Nanobody substitutions against endoribonuclease YbeY

The nanobody covers a patch of Neorickettsia sennetsu YbeY made up of the face of a helix, several strands and a loop. Aromatic and aliphatic side chains fill its middle, with charged residues along the strands. All structures here are predicted, and every verdict on binding is calculated from them, with nothing measured.

Target sequence: MLEIRITDPRWTKKLKNLDALLQKALECCLEGKKAEFSVVLTDDEFIRTLNKSYRGRDTPTNVLSFNYTNEQIGIGIIGEVILSFDRLVIEALENEIKFEDHLLHMFIHGVLHVLGYDHSSDRETLAMEKKEEEILKKLALLG

Starting nanobody: DVQLVESGGGLVQPGGSLRLSCAASESIFDPLFRAWYRQGPGEQRELVAVIMILGTIRYADSVKGRFTISRDNAKNMVYLLMSNLRPEDTAVYYCNRGADLPWGQGTQVTVSS

Structure prediction before any mutation:
């Protein structure tokens, strides 16, 4: 299950069907695992305050994620992903990719972090990127 | 540095109620999320309840309908109201900010007939 919270109206102006897109993306990430996720679609200023408070960095970032379940034993993962509209727009323009595709990639990235993927080493980074590509490929076949 | 202190535990009969309290050592003007966890004998610490970034509340399945998390920002307090307690709720209960702060000593809840 995914709850979607939008604090900046630019999100719904930029993309129709945000709910359907993100629900499908989460389903592909979970692969049948039971989880409750919230996604907060916000802006640079809000995410900067979170980044400062919880990560010690006083700068905007594209995505933050939180795994509220301290243990990932059994069922009941409870997670939250936070996305900045400003960062995603800028990054999509800089990399010449569609906003929708960049959004899906960043959302999946955040969910995989909650699910225990990491990119603190080259090996972990490659594994996470491979999983992200698999999920994006699955989503493209469903669309 | 924020320190969280749990209180309100005790011995109670099955079906009873308790209210746990969590005090922060300083006033926190970013009360974005709070959580309660518990650790039973020989078990790993598990999430019981959380208030998420924008105030959404979630509970572990095992306590839904029986426990209520709340907060009082003016008093810098977080609460867990536990009703209809069962022996399997016996645990040390801890509060945290999604497990990102050092754990306190916790407060013992014992449910026995």
């Amino acid at each position: 299950m995914l709850e979607i919270r939008i604090t900046d109206p630019r999100w719904t102006k930029k993309l129709k069907n945000l709910d359907a897109l993100l629900q499908k993306a989460l389903e592909c990430c979970l692969e049948g695992k039971k989880a409750e996720f919230s996604v907060v679609l916000t802006d640079d200023e809000f995410i900067r305050t979170l980044n400062k408070s919880y990560r010690g960095r006083d700068t905007p970032t594209n995505v933050l994620s939180f795994n509220y379940t301290n243990e990932q034993i059994g069922i009941g993962i409870i997670g939250e992903v936070i996305l900045s509209f400003d960062r995603l727009v800028i990054e999509a323009l800089e990399n010449e990719i569609k906003f929708e595709d960049h959004l899906l990639h960043m959302f999946i990235h955040g969910v995989l972090h909650v699910l225990g993927y990491d990119h603190s080493s080259d090996r972990e980074t490659l594994a996470m990127e491979k999983k992200e590509e698999e999920i994006l490929k699955k989503l493209a076949l469903l669309g | 540095d924020v320190q969280l202190v749990e209180s309100g535990g005790g011995l109670v009969q099955p079906g009873g109620s308790l209210r746990l309290s969590c005090a922060a050592s300083e006033s926190i003007f970013d009360p974005l999320f709070r959580a309660w966890y518990r650790q039973g004998p020989g078990e790993q610490r598990e999430l019981v309840a959380v208030i998420m970034i924008l105030g959404t509340i979630r509970y572990a399945d095992s306590v839904k309908g029986r426990f209520t998390i709340s907060r009082d920002n003016a008093k810098n307090m977080v609460y867990l109201l536990m009703s209809n307690l069962r022996p399997e709720d016996t645990a040390v209960y801890y509060c945290n900010r999604g497990a990102d702060l050092p754990w306190g000593q916790g407060t013992q809840v014992t449910v026995s007939s």

Numbering is sequential along each chain and follows no antibody scheme. Substitutions are always in the binder, and each mutant is built on and compared with the running best, initially the starting nanobody.

The first mutant is A99Y in CDR3, where alanine only grazes target N70. Its interface with the target is predicted to bind no differently. The tyrosine rests against N70, apparently too small a gain to matter, and is not kept.

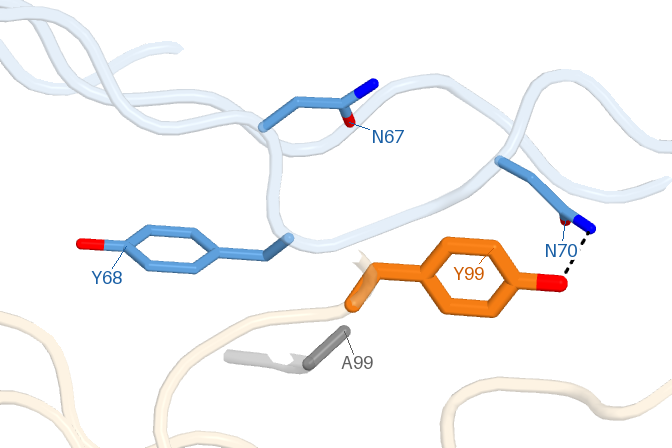
A99Y beside target N67, Y68 and N70, with the old side chain gray, the new one orange and target residues blue. Throughout, dashed lines are the polar contacts of just the one model drawn; the discussion ignores those that don't recur across predictions.

P31N replaces a CDR1 proline with no consistent target contact. With it in place, predicted binding is stronger than for the running best. N31 lies against target F46, and binder M52 gains contact with target S38. Removing the rigid proline may let the loop settle against the helix. P31N is carried forward.

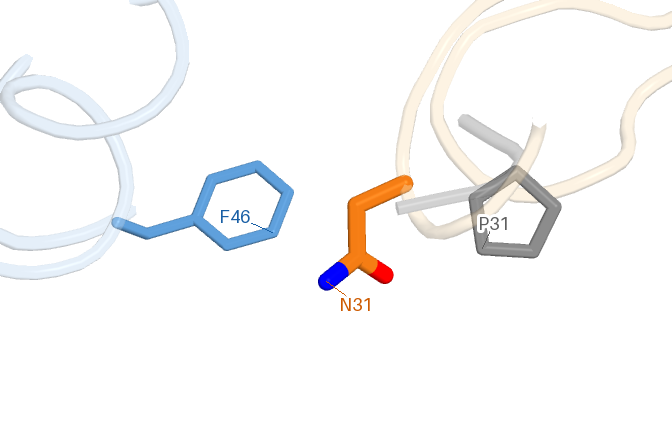
P31N near target F46, with the old binder superimposed on the new pose.

The next mutant combines V50I and G55L in CDR2 with D100S in CDR3. V50 sits against target Y68, while G55 and D100 only brush target R5 and Y54, respectively. The binder is predicted to hold the target far less firmly, and no reliable pose emerges. Extra bulk may crowd CDR2, though no single substitution can be blamed.

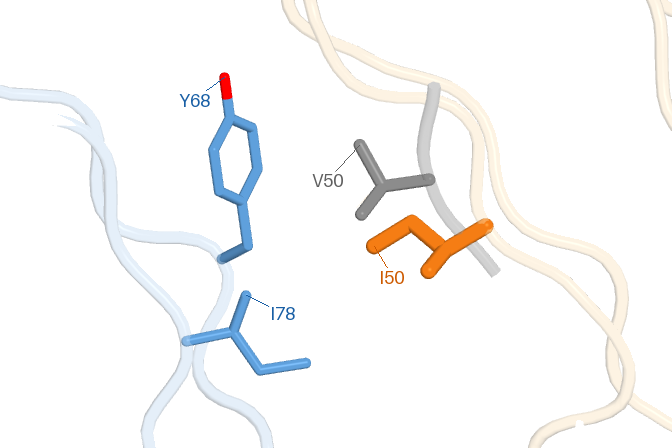
V50I beside target Y68 and I78.

L32V, V50K and D100N alter a CDR1 leucine resting on target Y54, the valine against target Y68 and the aspartate at the edge of Y54. This interface is modelled to bind much worse, and the binder cannot be placed with confidence. Shortening one hydrophobic side chain and charging another could both cost contact with the tyrosines.

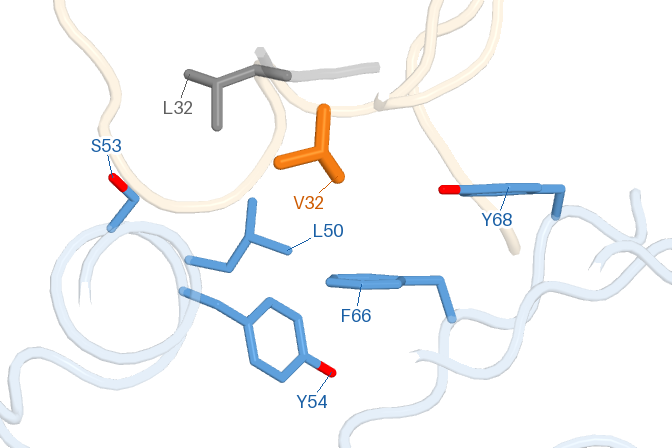
L32V among target L50, S53, Y54, F66 and Y68.

I53A, R58N and Y59W all fall in CDR2. I53 nestles among target F46, L50, Y54, E80 and I82, and its backbone hydrogen-bonds to E80. R58 forms salt bridges with target E3 and E36 and leans on I78, which Y59 barely reaches. Expected binding is far weaker than for the running best, with no dependable pose. Losing both hydrophobic filling and a positive charge is a plausible cause.

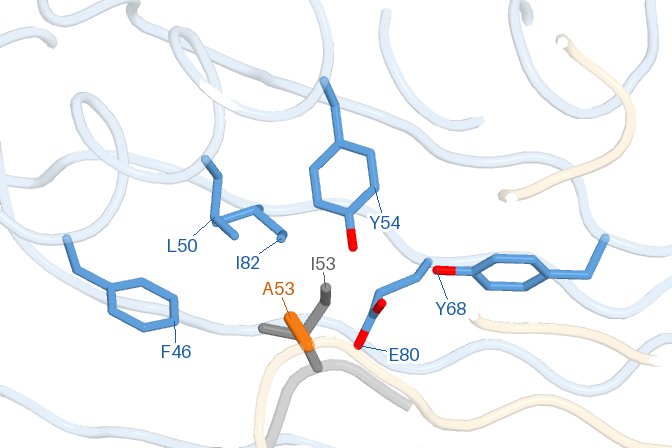
I53A among target F46, L50, Y54, Y68, E80 and I82.

F33W, R58T and A99D come next. F33, in CDR1, contacts target Y54, F66 and Y68 and makes a backbone hydrogen bond to Y54. R58 pairs with the target glutamates, and A99 skims Y54. The binder is computed to hold the target much less firmly, and its position is uncertain. Threonine cannot form the salt bridges, and tryptophan may be too large, but these effects are not separated.

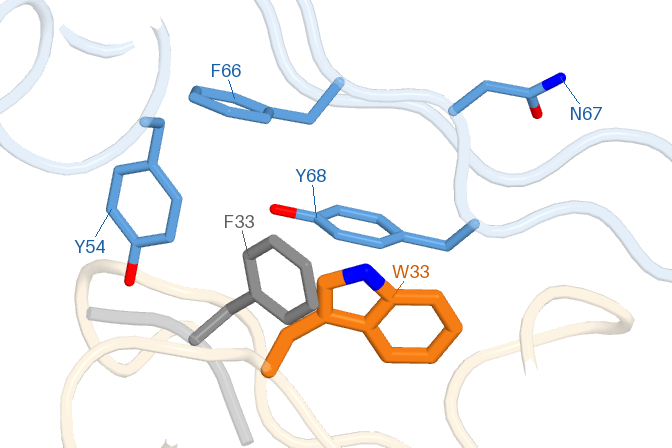
F33W beside target Y54, F66, N67 and Y68.

A99Y returns, now alongside N31, replacing an alanine that just reaches target Y54. The interface is predicted to bind about as well as before. Y99 rests on target N67 and hydrogen-bonds to the backbone of N67 and Y68. Binder Q44 bonds to target Q72, while binder M52 leaves S38. These additions bring no clear benefit, and the running best stands.

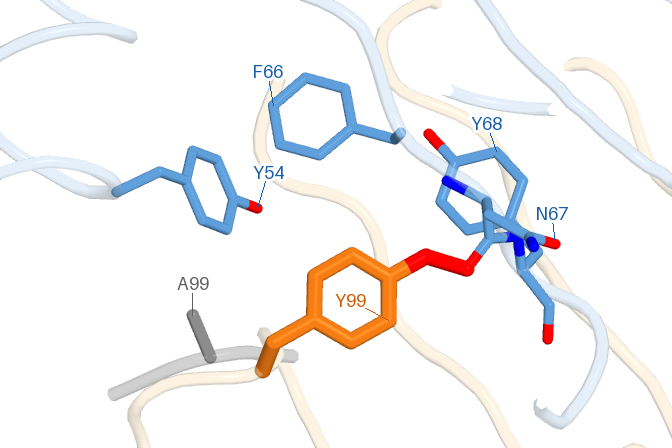
A99Y beside target Y54, F66, N67 and Y68.

M52D, I53K and L54Q change consecutive CDR2 residues. M52 touches target S38, Y68 and E80, and I53 fills the hydrophobic patch around F46. L54 lies against target R5, V40 and F46, with a backbone hydrogen bond to R5. Modelled binding is far weaker than for the running best, and no trustworthy pose results. Charged and polar groups probably suit this largely oily surface poorly.

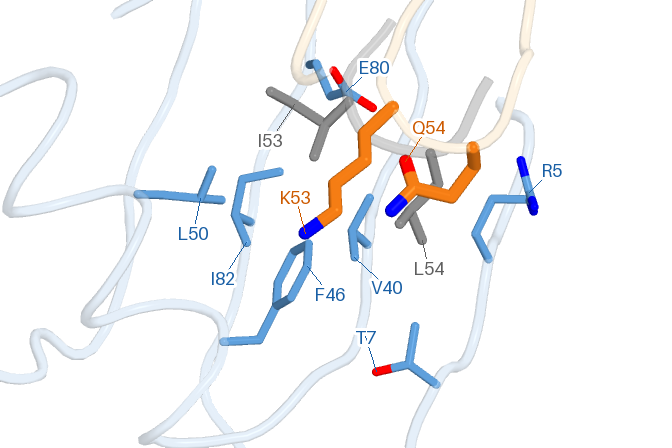
I53K and L54Q, superimposed on the earlier design's pose, near target R5, V40, F46, L50, E80 and I82.

Another mutant joins F29S, T56S and A99Y. F29, in CDR1, has no lasting target contact. T56, in CDR2, hydrogen-bonds to target E3 and R5 and presses against E3, while A99 grazes Y54. The binder is predicted to hold the target more firmly. S29 stays clear of the target, S56 keeps the hydrogen bonds, and Y99 rests on target N67 and bonds to its backbone. Binder L32 gains target S53, while M52 loses S38. Since A99Y alone changes little, the serines probably contribute, though the contacts do not show how. All three are carried forward.

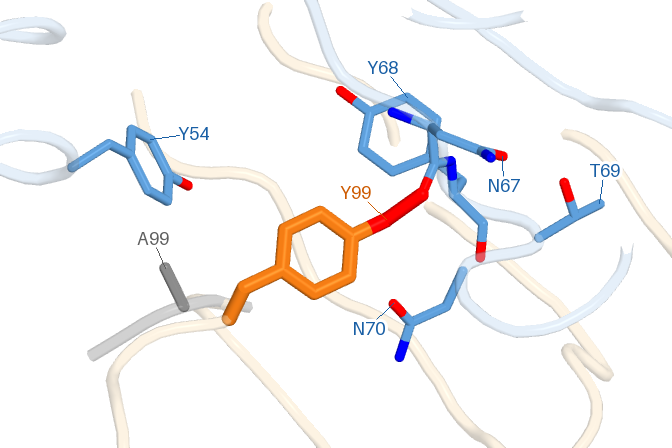
A99Y beside target Y54, N67, Y68, T69 and N70.

M52R replaces the methionine lying against target Y68 and E80. This interface is computed to bind worse. R52 forms a salt bridge with target E3 but gives up the methionine's packing. Binder S56 loses its bond to E3, and binder K64 its salt bridge with target E36. The arginine seems to disrupt an existing polar network, and it is dropped.

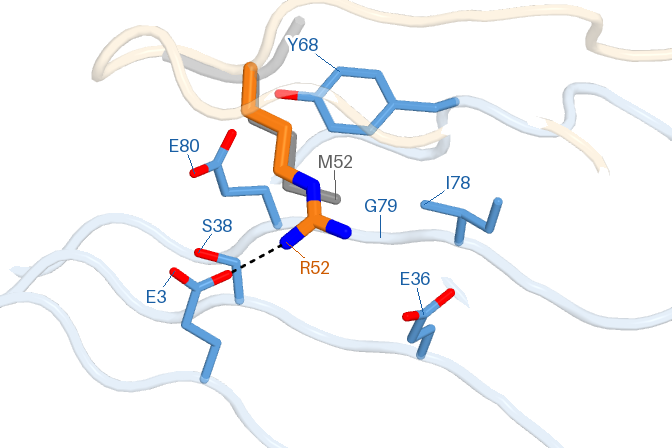
M52R near target E3, E36, S38, Y68, I78 and E80.

L101N changes a CDR3 leucine that makes no regular contact with the target. Predicted binding is about the same as for the running best. The asparagine also finds no partner, which likely explains the indifference, although binder Y99 loses its bond to the target N67 backbone. The substitution is not kept.

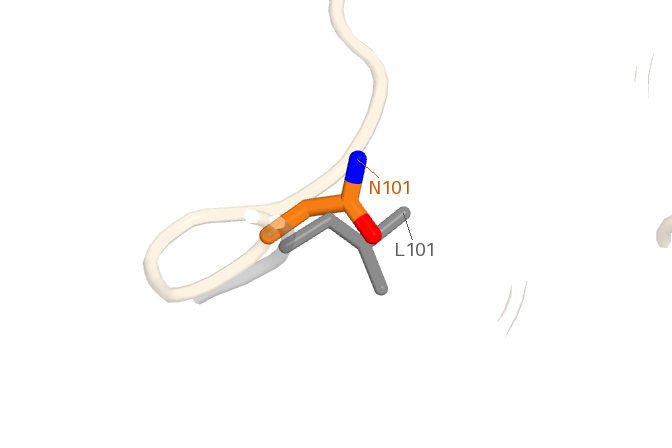
L101N, with no target residue close enough to draw.

F33G, M52R and G98A alter the phenylalanine against target Y54, F66 and Y68, the methionine against Y68 and E80, and a CDR3 glycine just touching Y54. The binder is expected to hold the target less firmly. G33 only brushes Y68, while A98 meets F66 and Y68 and binder D100 meets Y54. R52 contacts S38, Y68 and E80 and again pairs with E3. Binder R58 loses its own bridge to E3, and S56 its bond to R5, again suggesting that R52 upsets the network.

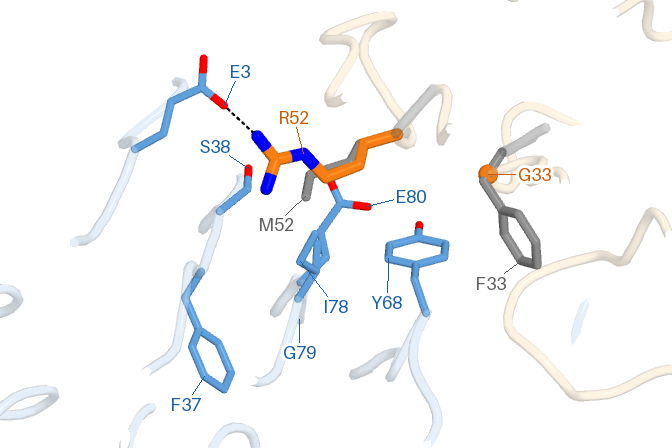
M52R and F33G near target E3, S38, Y68, I78 and E80.

F33G and G98A are then combined with L101N, starting from the same F33 among the target aromatics, G98 beside target Y54 and unengaged L101. This interface is predicted to bind better. G33 and A98 touch the target only lightly, but N101 now lies against Y54 and hydrogen-bonds to it. Binder L32 gains target L50 and F66, and D30 gains S53, while binder L47 and M52 leave Y68. Binder D61 also no longer sits near the like-charged target E36. Removing the phenyl ring may make room for CDR1 and CDR3 to close on the helix, giving N101 a partner it lacks as a lone substitution. All three are carried forward.

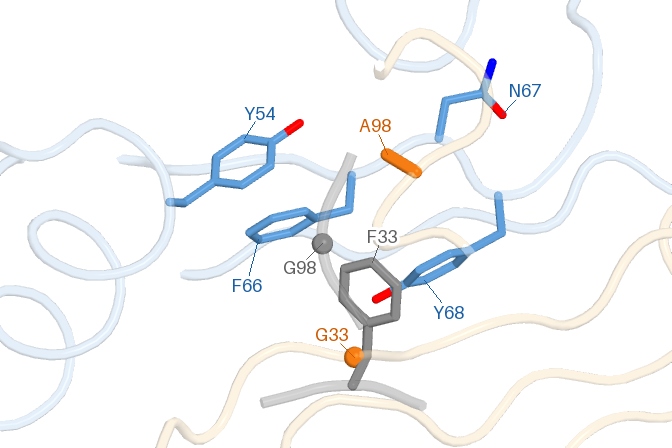
F33G and G98A beside target Y54, F66, N67 and Y68.

L54Y, R58K and D100N replace the leucine against target R5, V40 and F46, the arginine that bridges E3 and E36 and touches I78, and the aspartate grazing Y54. Computed binding is far weaker than for the running best. Binder Y54 keeps the leucine's partners and adds target T7, K58 bridges only E36, and N100 has no stable contact. Binder G33 and R97 gain hydrogen bonds to the helix, but D30 loses S53, L32 loses F66 and S56 loses R5. The shorter reach of lysine and the bulk of tyrosine may both unsettle the fit.

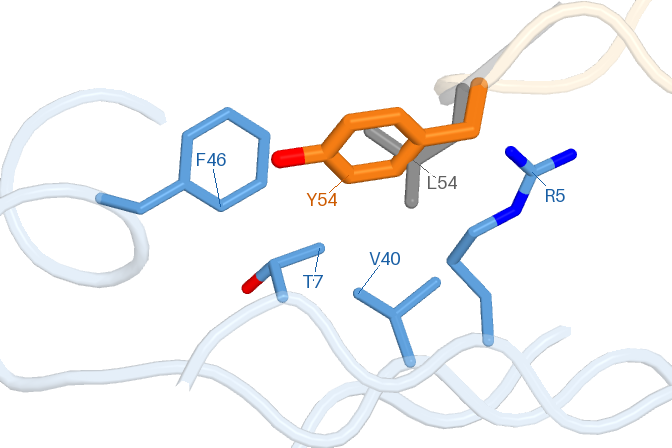
Binder L54Y beside target R5, T7, V40 and F46.

N31V, S56I and Y99H change the asparagine on target F46, the serine bonded to target E3 and R5, and the tyrosine that now lies along target T69 and N70, hydrogen-bonding to N70 and, backbone to backbone, to N67. The binder is predicted to hold the target much less firmly. V31 shifts to L50, while I56 and H99 merely rest on their neighbours, E3 and R5 for the former and N67 for the latter. Binder R97 bonds to the S53 backbone, but D30, L32 and R58 each shed contact. The lost hydrogen bonds at 56 and 99 are a likely cause.

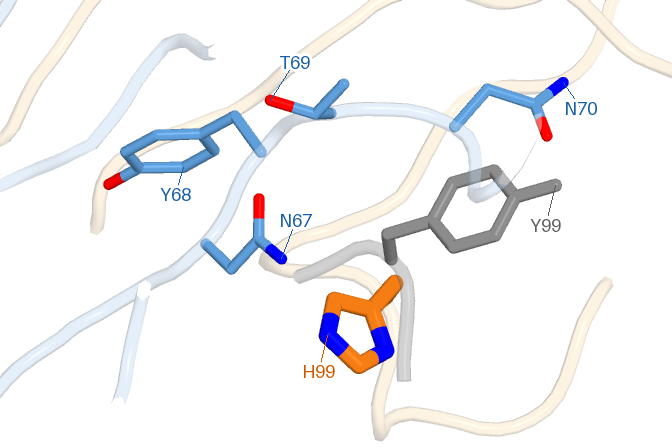
Y99H beside target N67, Y68, T69 and N70.

The best design overall carries F29S, P31N, F33G, T56S, G98A, A99Y and L101N. It is predicted to bind far better than the start, with a confidently modelled interface.

Final nanobody: DVQLVESGGGLVQPGGSLRLSCAASESISDNLGRAWYRQGPGEQRELVAVIMILGSIRYADSVKGRFTISRDNAKNMVYLLMSNLRPEDTAVYYCNRAYDNPWGQGTQVTVSS

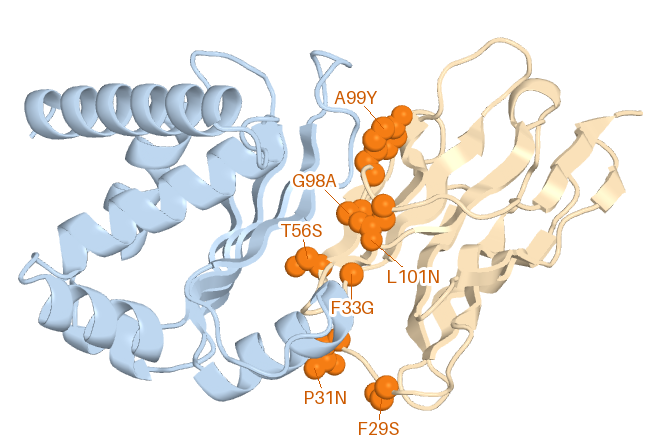
The final complex, with the target pale blue, the binder pale orange and side chains that differ from the start as orange spheres.

The predictions favor aliphatic side chains at binder 32, 53 and 54, covering the hydrophobic patch around target F46, L50 and F66, with binder V50 and framework Y37 against target Y68. The charged strands appear to want a small hydroxyl at binder 56 for E3 and R5, and arginine at 58 for E3 and E36. Around this core, the models favor N31 against target F46, Y99 along the N67 to N70 loop, and N101 on target Y54 when accompanied by G33 and A98. The clearest thing to avoid is arginine in place of M52. Charges at 50 or 53, a shorter side chain at 53 and replacement of R58 also look unfavorable, although each is tested only with other substitutions.